# Side-chain replacements in a helical minibinder against a DUF2971 protein

A tyrosine on a β-strand marks this site on the target, a DUF2971 domain-containing protein from Vibrionaceae. Loops lie on one side of it, and on the other is a helical surface of mixed polar and hydrophobic residues.

Target sequence: MGRKIYKYLGPDILPLAFNEKGSVSIKFSLPKDYNDPFELFLSIDPSQTKPELLAFYRDIVQEIPQHPTTCFSKSPIVTPMWAHYASNLTGFVLEFDEELLMNFVNGSYVTDVKYLNETSSEVREQLERAYYVGKPRHAMWLNQAAGHIAYFSKHICWSYEEERRLVINSADLDKLDLNMLLRVPSECVTAVIAGARVSEDNFQRSVGIADSIRCKHYGLFIGKSYKQPFLKDLSGASYVFRENCIVSTESYCGHCKEPVEDSINDLCAWCAIDDIHIKDAMARNPLRMMHEIGRLDQYIERFNSIGKK

Starting 75-residue minibinder: SEIEDEIPFLRFMIFSFSIKLQERAEKRANSGGSSDDDEEAEELFIEELKAFKKEAEERLEELERKLEEEREEES

Structure prediction before any mutation:
């Protein structure tokens, strides 16, 4: 079993992705449609580059080639990704088997995005070598280094995405339709994960899809004491994302089935509250006492109204 | 490590050069009536790309071998 990678989808996209039997569609885009203009500064810092080197850089690295790309995450539990790309937990995540996918698009390229806090020293070193030595091999190396950073680097502020990018080979380009959709065998999808806020109708639709393609189905849950999103299958068994895998857990609350971090406790923090705790809390709560003698508020209002007509 | 950083770059280079070679082959197949000077320059450029690709492939093979040796020594 190969690595698993994850695609976040809005709630309306899931049925469209599976609208042809036996396949799933994946949307590709050109990098220019993704790129933040400030990603250029990951390759080179113009303010700290001599004008002659900068002019040489521009002449060597004219335009970054535009090859269709699509982006996956290495994790199905990234809360900002659910918010931005799965319509605030109302959408879905598809789990893909990367090996099966890459066998279908043989010759295409997939790798992790590298997250940088500053301009890459790799390009600066290649630029100086290419400029001062002047050999064609160094200029070609510079061109390739700039391209690699453009395709596979982001500012560290995006590191929560845990992104893995797929760039399609021109030999596989004929597999894209006019809408930049690639249809791959549905066997590449190994799980469908419904968001924590998915509608009942969309949840049942996702269950039907998972059943029809014979893959796993999970619901995403936000725990009350477990600090990461976790998953449940249709039987109610709990799963966590650990070491790049969705794995079952035997350490869960006996009542609500929420994962627990401490295998010693049979119940999560909230389910461990009993009647003695509740009665003690009621007796100690000064706000409850104020509510029970609500005449104090009325009494204060009467004081505040003295002198008014 | 420096080896771990260079391997993805070499794989990208091999991918990129393969695309460039494929695009150039397709362009030549679809293009008729080019001048002899243009054909000669194109052939030289294609040979340079092939040489760079081969160099990257040989370097990648060397680095992958070194990385495997380092992992075995550390375990």
């Amino acid at each position: 079993m190969g690595r698993k990678i994850y695609k976040y989808l809005g709630p309306d996209i899931l049925p469209l992705a599976f609208n042809e039997k036996g396949s799933v569609s994946i949307k590709f885009s050109l990098p220019k449609d993704y790129n933040d203009p400030f990603e250029l500064f990951l390759s080179i810092d113009p303010s700290q580059t001599k004008p002659e080197l900068l002019a040489f850089y521009r002449d060597i690295v004219q335009e970054i080639p535009q090859h269709p790309t699509t982006c996956f995450s290495k994790s199905p539990i990234v809360t900002p990704m659910w918010a931005h790309y799965a319509s605030n937990l109302t959408g879905f995540v598809l789990e893909f088997d990367e090996e099966l996918l890459m066998n279908f698009v043989n010759g295409s390229y997939v790798t992790d995005v590298k997250y940088l806090n500053e301009t890459s020293s790799e390009v600066r070193e290649q630029l100086e070598r290419a400029y001062y030595v002047g050999k064609p091999r160094h200029a070609m190396w510079l061109n390739q280094a700039a391209g690699h950073i453009a395709y596979f680097s982001k500012h560290i502020c995006w590191s929560y995405e845990e992104e893995r990018r797929l760039v399609i080979n021109s030999a596989d380009l004929d597999k894209l339709d006019l809408n930049m959709l690639l249809r791959v065998p549905s066997e590449c999808v190994t799980a469908v994960i419904a968001g924590a806020r998915v509608s009942e109708d969309n949840f049942q639709r996702s269950v039907g899809i998972a059943d029809s393609i014979r893959c796993k189905h999970y619901g995403l849950f936000i725990g009350k004491s477990y600090k990461q999103p976790f998953l449940k299958d249709l039987s109610g068994a709990s799963y966590v994302f650990r070491e790049n895998c969705i794995v079952s857990t035997e350490s869960y609350c006996g009542h609500c089935k929420e994962p627990v971090e401490d295998s010693i406790n049979d119940l999560c923090a909230w389910c461990a509250i009993d009647d003695i705790h509740i009665k003690d809390a009621m007796a100690r709560n000064p706000l409850r006492m104020m509510h029970e003698i609500g005449r104090l508020d009325q009494y204060i209002e009467r004081f505040n109204s003295i002198g008014k007509k | 490590s420096e080896i771990e950083d260079e391997i993805p770059f070499l794989r990208f280079m091999i991918f990129s050069f393969s695309i460039k070679l494929q695009e150039r082959a397709e362009k030549r197949a679809n293009s008729g009536g080019s001048s002899d000077d243009d054909e000669e320059a194109e052939e030289l450029f294609i040979e340079e790309l092939k040489a760079f690709k081969k160099e990257a492939e040989e370097r990648l093979e060397e680095l992958e071998r070194k990385l495997e040796e380092e992992r075995e020594e550390e375990s």

All structures and binding effects here were computed, and nothing was measured. Each mutant was made from, and compared with, the best design so far, called the reference. Replacements are always in the binder.

## P8N/F12N

In the binder's first helix, P8 made a backbone hydrogen bond to the target's strand tyrosine, Y109, while F12 nestled among target Y109, G147, H148, Y151 and F152. With asparagine at both positions, the mutant was expected to be a weaker binder. It could not be placed reliably on the target. A small amide probably suited that aromatic pocket poorly, though neither replacement was tested alone.

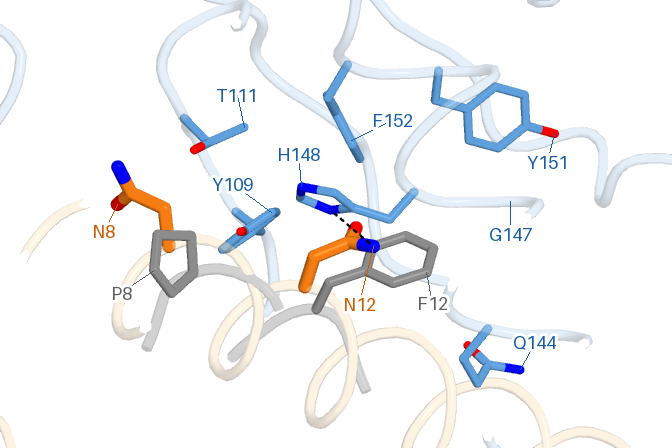
F12N and P8N near target Y109, H148 and Y151, with old side chains in gray, new ones in orange and target residues in blue. Throughout, dashed lines are the polar contacts of just the one model drawn; the text goes by what most predictions agree on, which may be fewer bonds.

## P8M/F12Y/F15S

This mutant changed the same two positions along with F15, which lay against target S108, Y109, V167 and N169. The modelled interface deteriorated, and no dependable binding geometry emerged. Serine may have left the strand surface uncovered, or the tyrosine hydroxyl may have been awkward to bury, but the effects could not be separated.

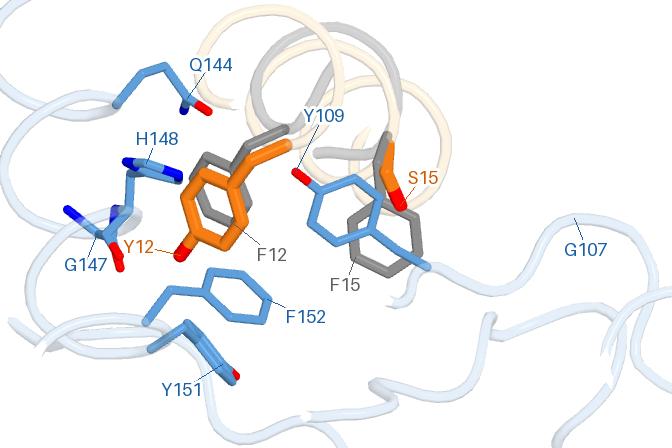
F12Y and F15S, overlaid on the earlier design's pose, near target G107, Y109 and Y151.

## F9L/M13E/F52R

Binder F9 touched target W141, Q144, A145 and H148, and M13 shared W141 and Q144. From the second helix, F52 met target R137 and M140. Replacing all three was predicted to be damaging. The new contacts were uncertain, but putting charges against largely nonpolar surfaces plausibly carried a desolvation cost.

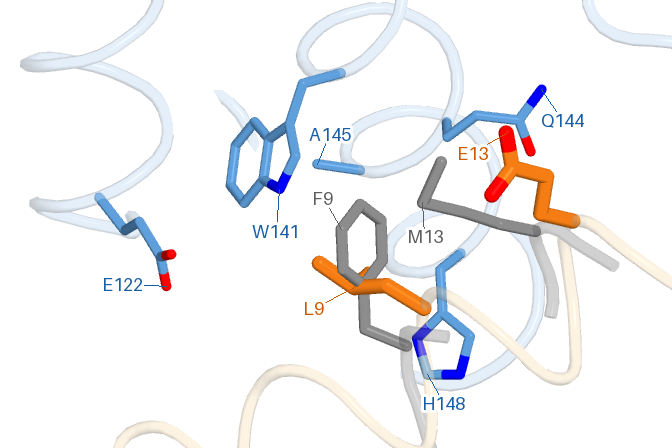
F9L and M13E beside target W141, Q144, A145 and H148.

## R11V/F12S/Q22T

Binder R11 leaned on target Y109, F12 occupied the aromatic pocket, and Q22 hydrogen-bonded to target S170. The modelled interaction got weaker with these replacements, and the binder's position was unresolved. Losing the ring at position 12 was again a reasonable suspect, although the other changes could have contributed.

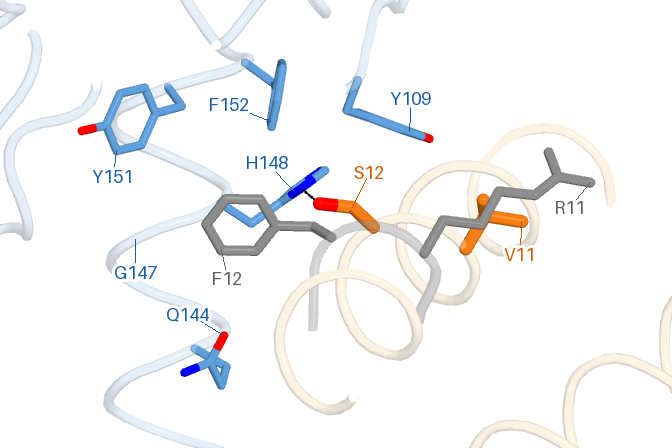
F12S and R11V with target Y109, H148, Y151 and F152.

## E23N

E23, farther along the first helix, only grazed target H67. Asparagine was predicted to be tolerated, with no clear gain, so the starting design remained the reference. Such a peripheral residue may have had little to lose, but this mutant also lacked a trustworthy placement, leaving that reading tentative.

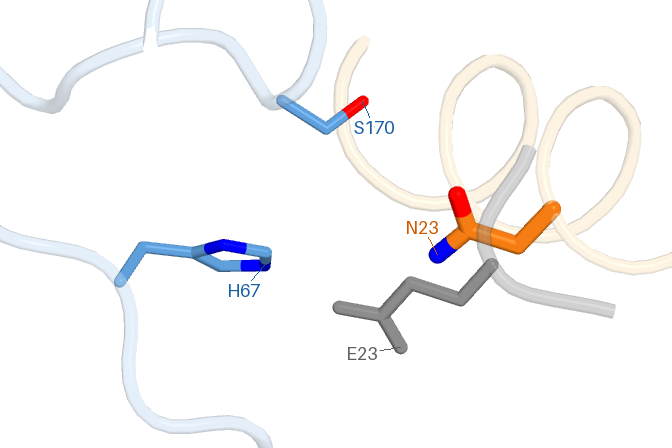
E23N near target H67 and S170.

## F15W/F52L

F15 covered target S108, Y109, V167 and N169, while F52 rested on target R137 and M140. The double mutant was expected to be a stronger binder and became the reference.

W15 contacted target H67, S108, Y109 and V167 and hydrogen-bonded to the backbone of G107. L52 kept the old ring's partners. Elsewhere, binder F12 gained a backbone hydrogen bond to Y109, and I19 reached target N169. Tryptophan offers a broader face than phenylalanine plus an NH donor, which likely suited this junction of strand and loops, though leucine may have shared the credit.

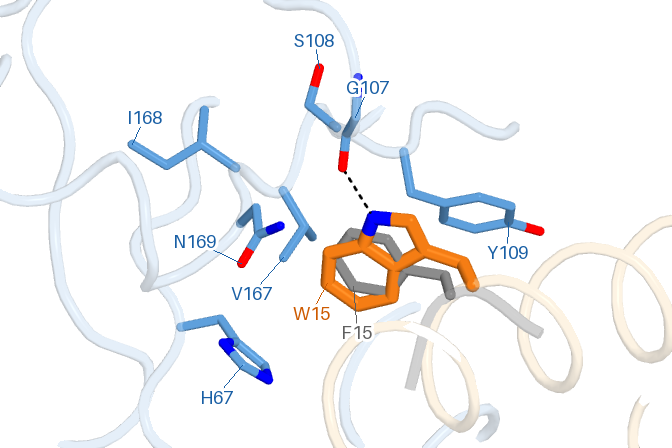
F15W among target H67, G107, S108, Y109 and V167.

## F12W

F12 still sat between target Y109 and the helical residues G147, H148, Y151 and F152. With tryptophan there, the modelled interface improved, and the replacement was carried forward.

W12 kept those neighbours and added a hydrogen bond to target Q144. Binder W15 picked up target N169 and L49 met target M140, while I19 lost target H67. Because G147 has no side chain, it may have left room that the larger ring filled more completely.

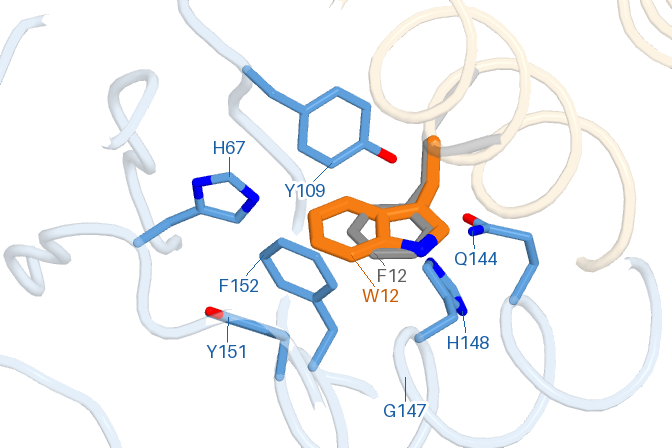
F12W with target Y109, Q144, G147, H148, Y151 and F152.

## R11G/F45Y/L49A

By now R11 only brushed target Y109, while F45 and L49, on the second helix, both pressed against target M140. The combination was predicted to be advantageous and became the reference.

Y45 stayed on M140, whereas A49 and G11 made only marginal contact with M140 and Y109, respectively. Binder F17 gained contact with M140, and K20 hydrogen-bonded to target N143. Trimming side chains may have let the helices settle differently, but the contacts did not single out a cause.

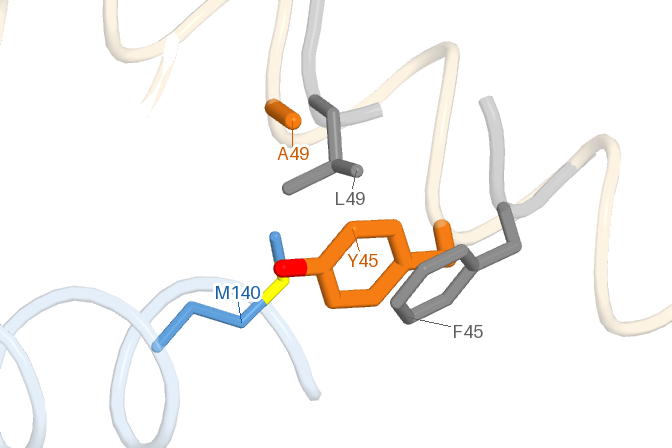
F45Y and L49A beside target M140.

## F9W/F17Y

F9 lay along target W141, Q144, A145 and H148, and F17 spanned target M140 and Q144. Enlarging both rings made the modelled interaction weaker, so the reference stood.

Both new residues retained their partners, and Y17 even added a hydrogen bond to the backbone of M140. The contacts therefore did not explain the loss. Crowding or the cost of burying polar groups was possible.

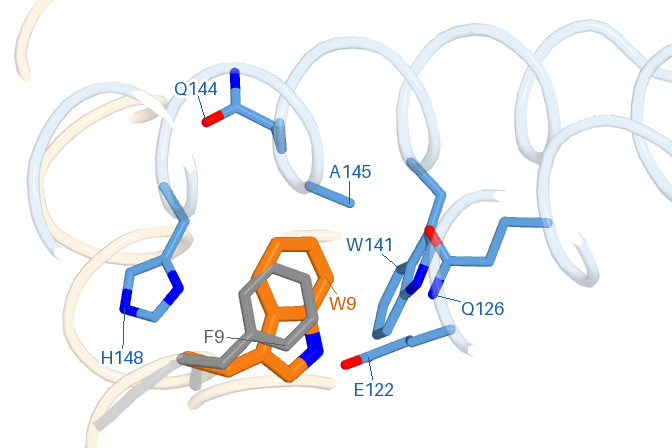
F9W near target W141, Q144, A145 and H148.

## G11V/A49M

G11 and A49 scarcely reached target Y109 and M140, respectively. Larger hydrophobic residues left the modelled interaction about the same and were not kept.

V11 now rested against Y109 and M49 against M140, but binder W12 lost its backbone hydrogen bond to Y109. Gains and losses may have cancelled, or these positions may simply have mattered little. Either way, small residues did not appear essential here.

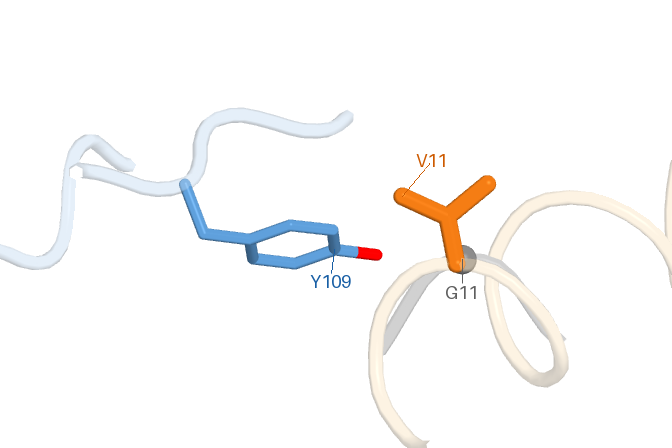
G11V beside target Y109.

## F17A/E55V

F17 covered target M140 and Q144, and E55 on the second helix formed a salt bridge with target R137. This mutant was expected to be a much weaker binder and was dropped.

A17 retained only a glancing contact with Q144, and V55 had no consistent partner. Binder F9 also lost its contact with Q144, and W12 its hydrogen bond to it, although L52 gained target W141. Removing a hydrophobic contact and a charge pair together probably disturbed the fit along the target helix, with each one's share unknown.

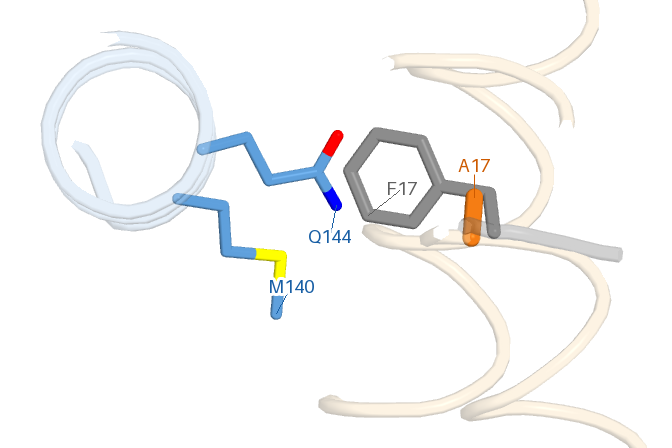
F17A next to target M140 and Q144.

## P8S/K20Q

P8 made its backbone hydrogen bond to target Y109, and K20 hydrogen-bonded to target N143. The modelled interface improved with this pair, which entered the reference.

S8 preserved the backbone bond and added hydrogen bonds to target T111 and H148. Q20 gave up N143 and only skimmed Q144, while binder E48 came against target R137. A small hydroxyl linking the target's strand and helix was an appealing explanation, since proline's side chain cannot hydrogen-bond, but P8S was never tested alone.

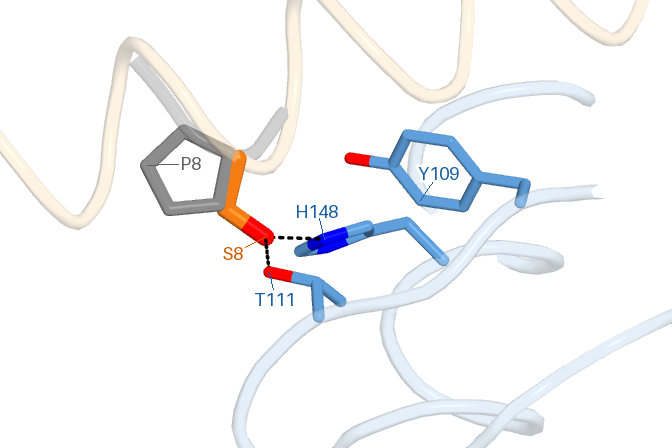
P8S with target Y109, T111 and H148.

## S16N/A51S

S16 hydrogen-bonded to target Q144, and A51 sat just within reach of target R137. The replacements were predicted to be tolerated without benefit, leaving the reference unchanged.

N16 maintained the bond to Q144, and S51 formed one to R137. Meanwhile, binder W12 lost its hydrogen bond to Q144 and E48 its contact with R137. The mutant seemed to have traded interactions with the same target side chains.

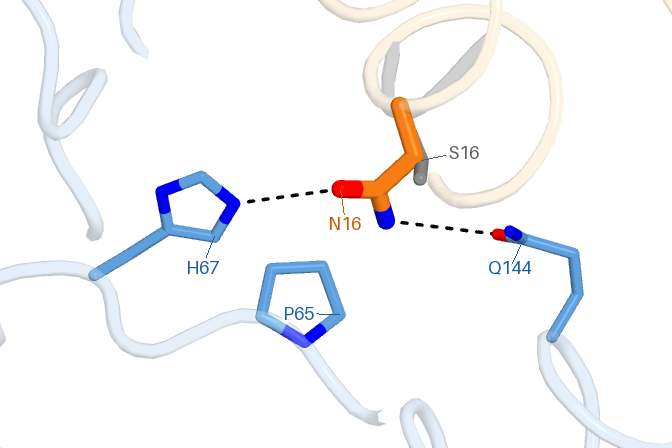
S16N near target P65, H67 and Q144.

## A49T/L52K

A49 lay at the fringe of target M140, and L52 touched both R137 and M140. The modelled interface deteriorated sharply, and the mutant was discarded.

No reliable bound arrangement was found. Lysine would have put a positive charge beside R137 while sacrificing leucine's branched hydrocarbon. That inference also fitted the earlier mutant containing F52R, although neither positive charge was introduced alone.

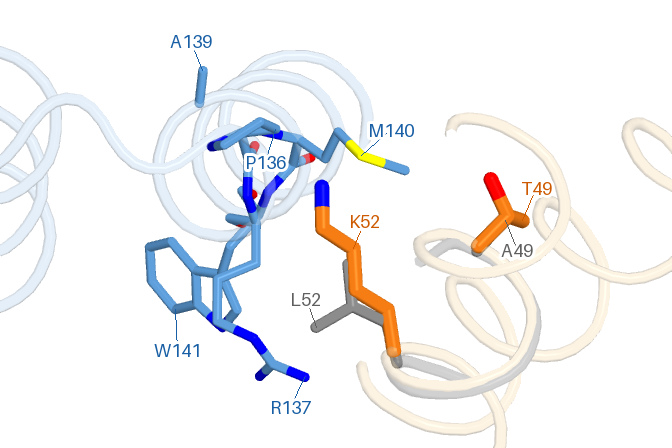
L52K and A49T, overlaid on the earlier design's pose, near target R137, M140 and W141.

## The final design: P8S/R11G/F12W/F15W/K20Q/F45Y/L49A/F52L

The best design overall was the reference established by P8S/K20Q. It was expected to be a far stronger binder than the start, and its interface was predicted with confidence.

Final sequence: SEIEDEISFLGWMIWSFSIQLQERAEKRANSGGSSDDDEEAEELYIEEAKALKKEAEERLEELERKLEEEREEES

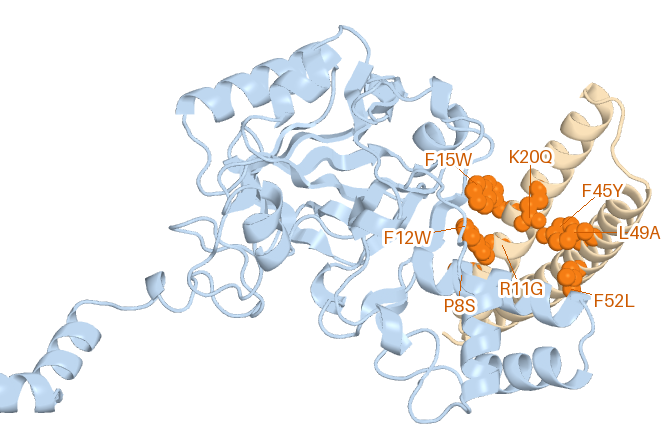
The final complex, with the target in pale blue, the binder in pale orange and side chains that differ from the start as orange spheres.

## What this target wants from a binder

The predictions favored large aromatics around target Y109. Tryptophan at binder position 12, facing G147, H148, Y151 and F152, had the cleanest support because it was introduced alone. W15, bonding to the G107 backbone, and S8, bonding to T111 and H148, each arrived in a favorable pair.

Along the target helix, the models favored hydrophobic cover from binder F9, M13, F17, Y45 and L52 over the M140, W141 and Q144 surface, with a hydrogen-bonding residue at position 16 for Q144. Acidic residues completed the edges, with binder D5 pairing with target K114, and E48 and E55 with target R137. Positions 11, 23 and 51 appeared more permissive.

The predictions disfavored combinations that put small polar residues at 12 or 15, placed a positive charge at 52, or removed F17 and E55 together. They also disfavored enlarging F9 and F17 together, even with an added hydrogen bond, so the preference for bigger rings appeared specific to the region around Y109.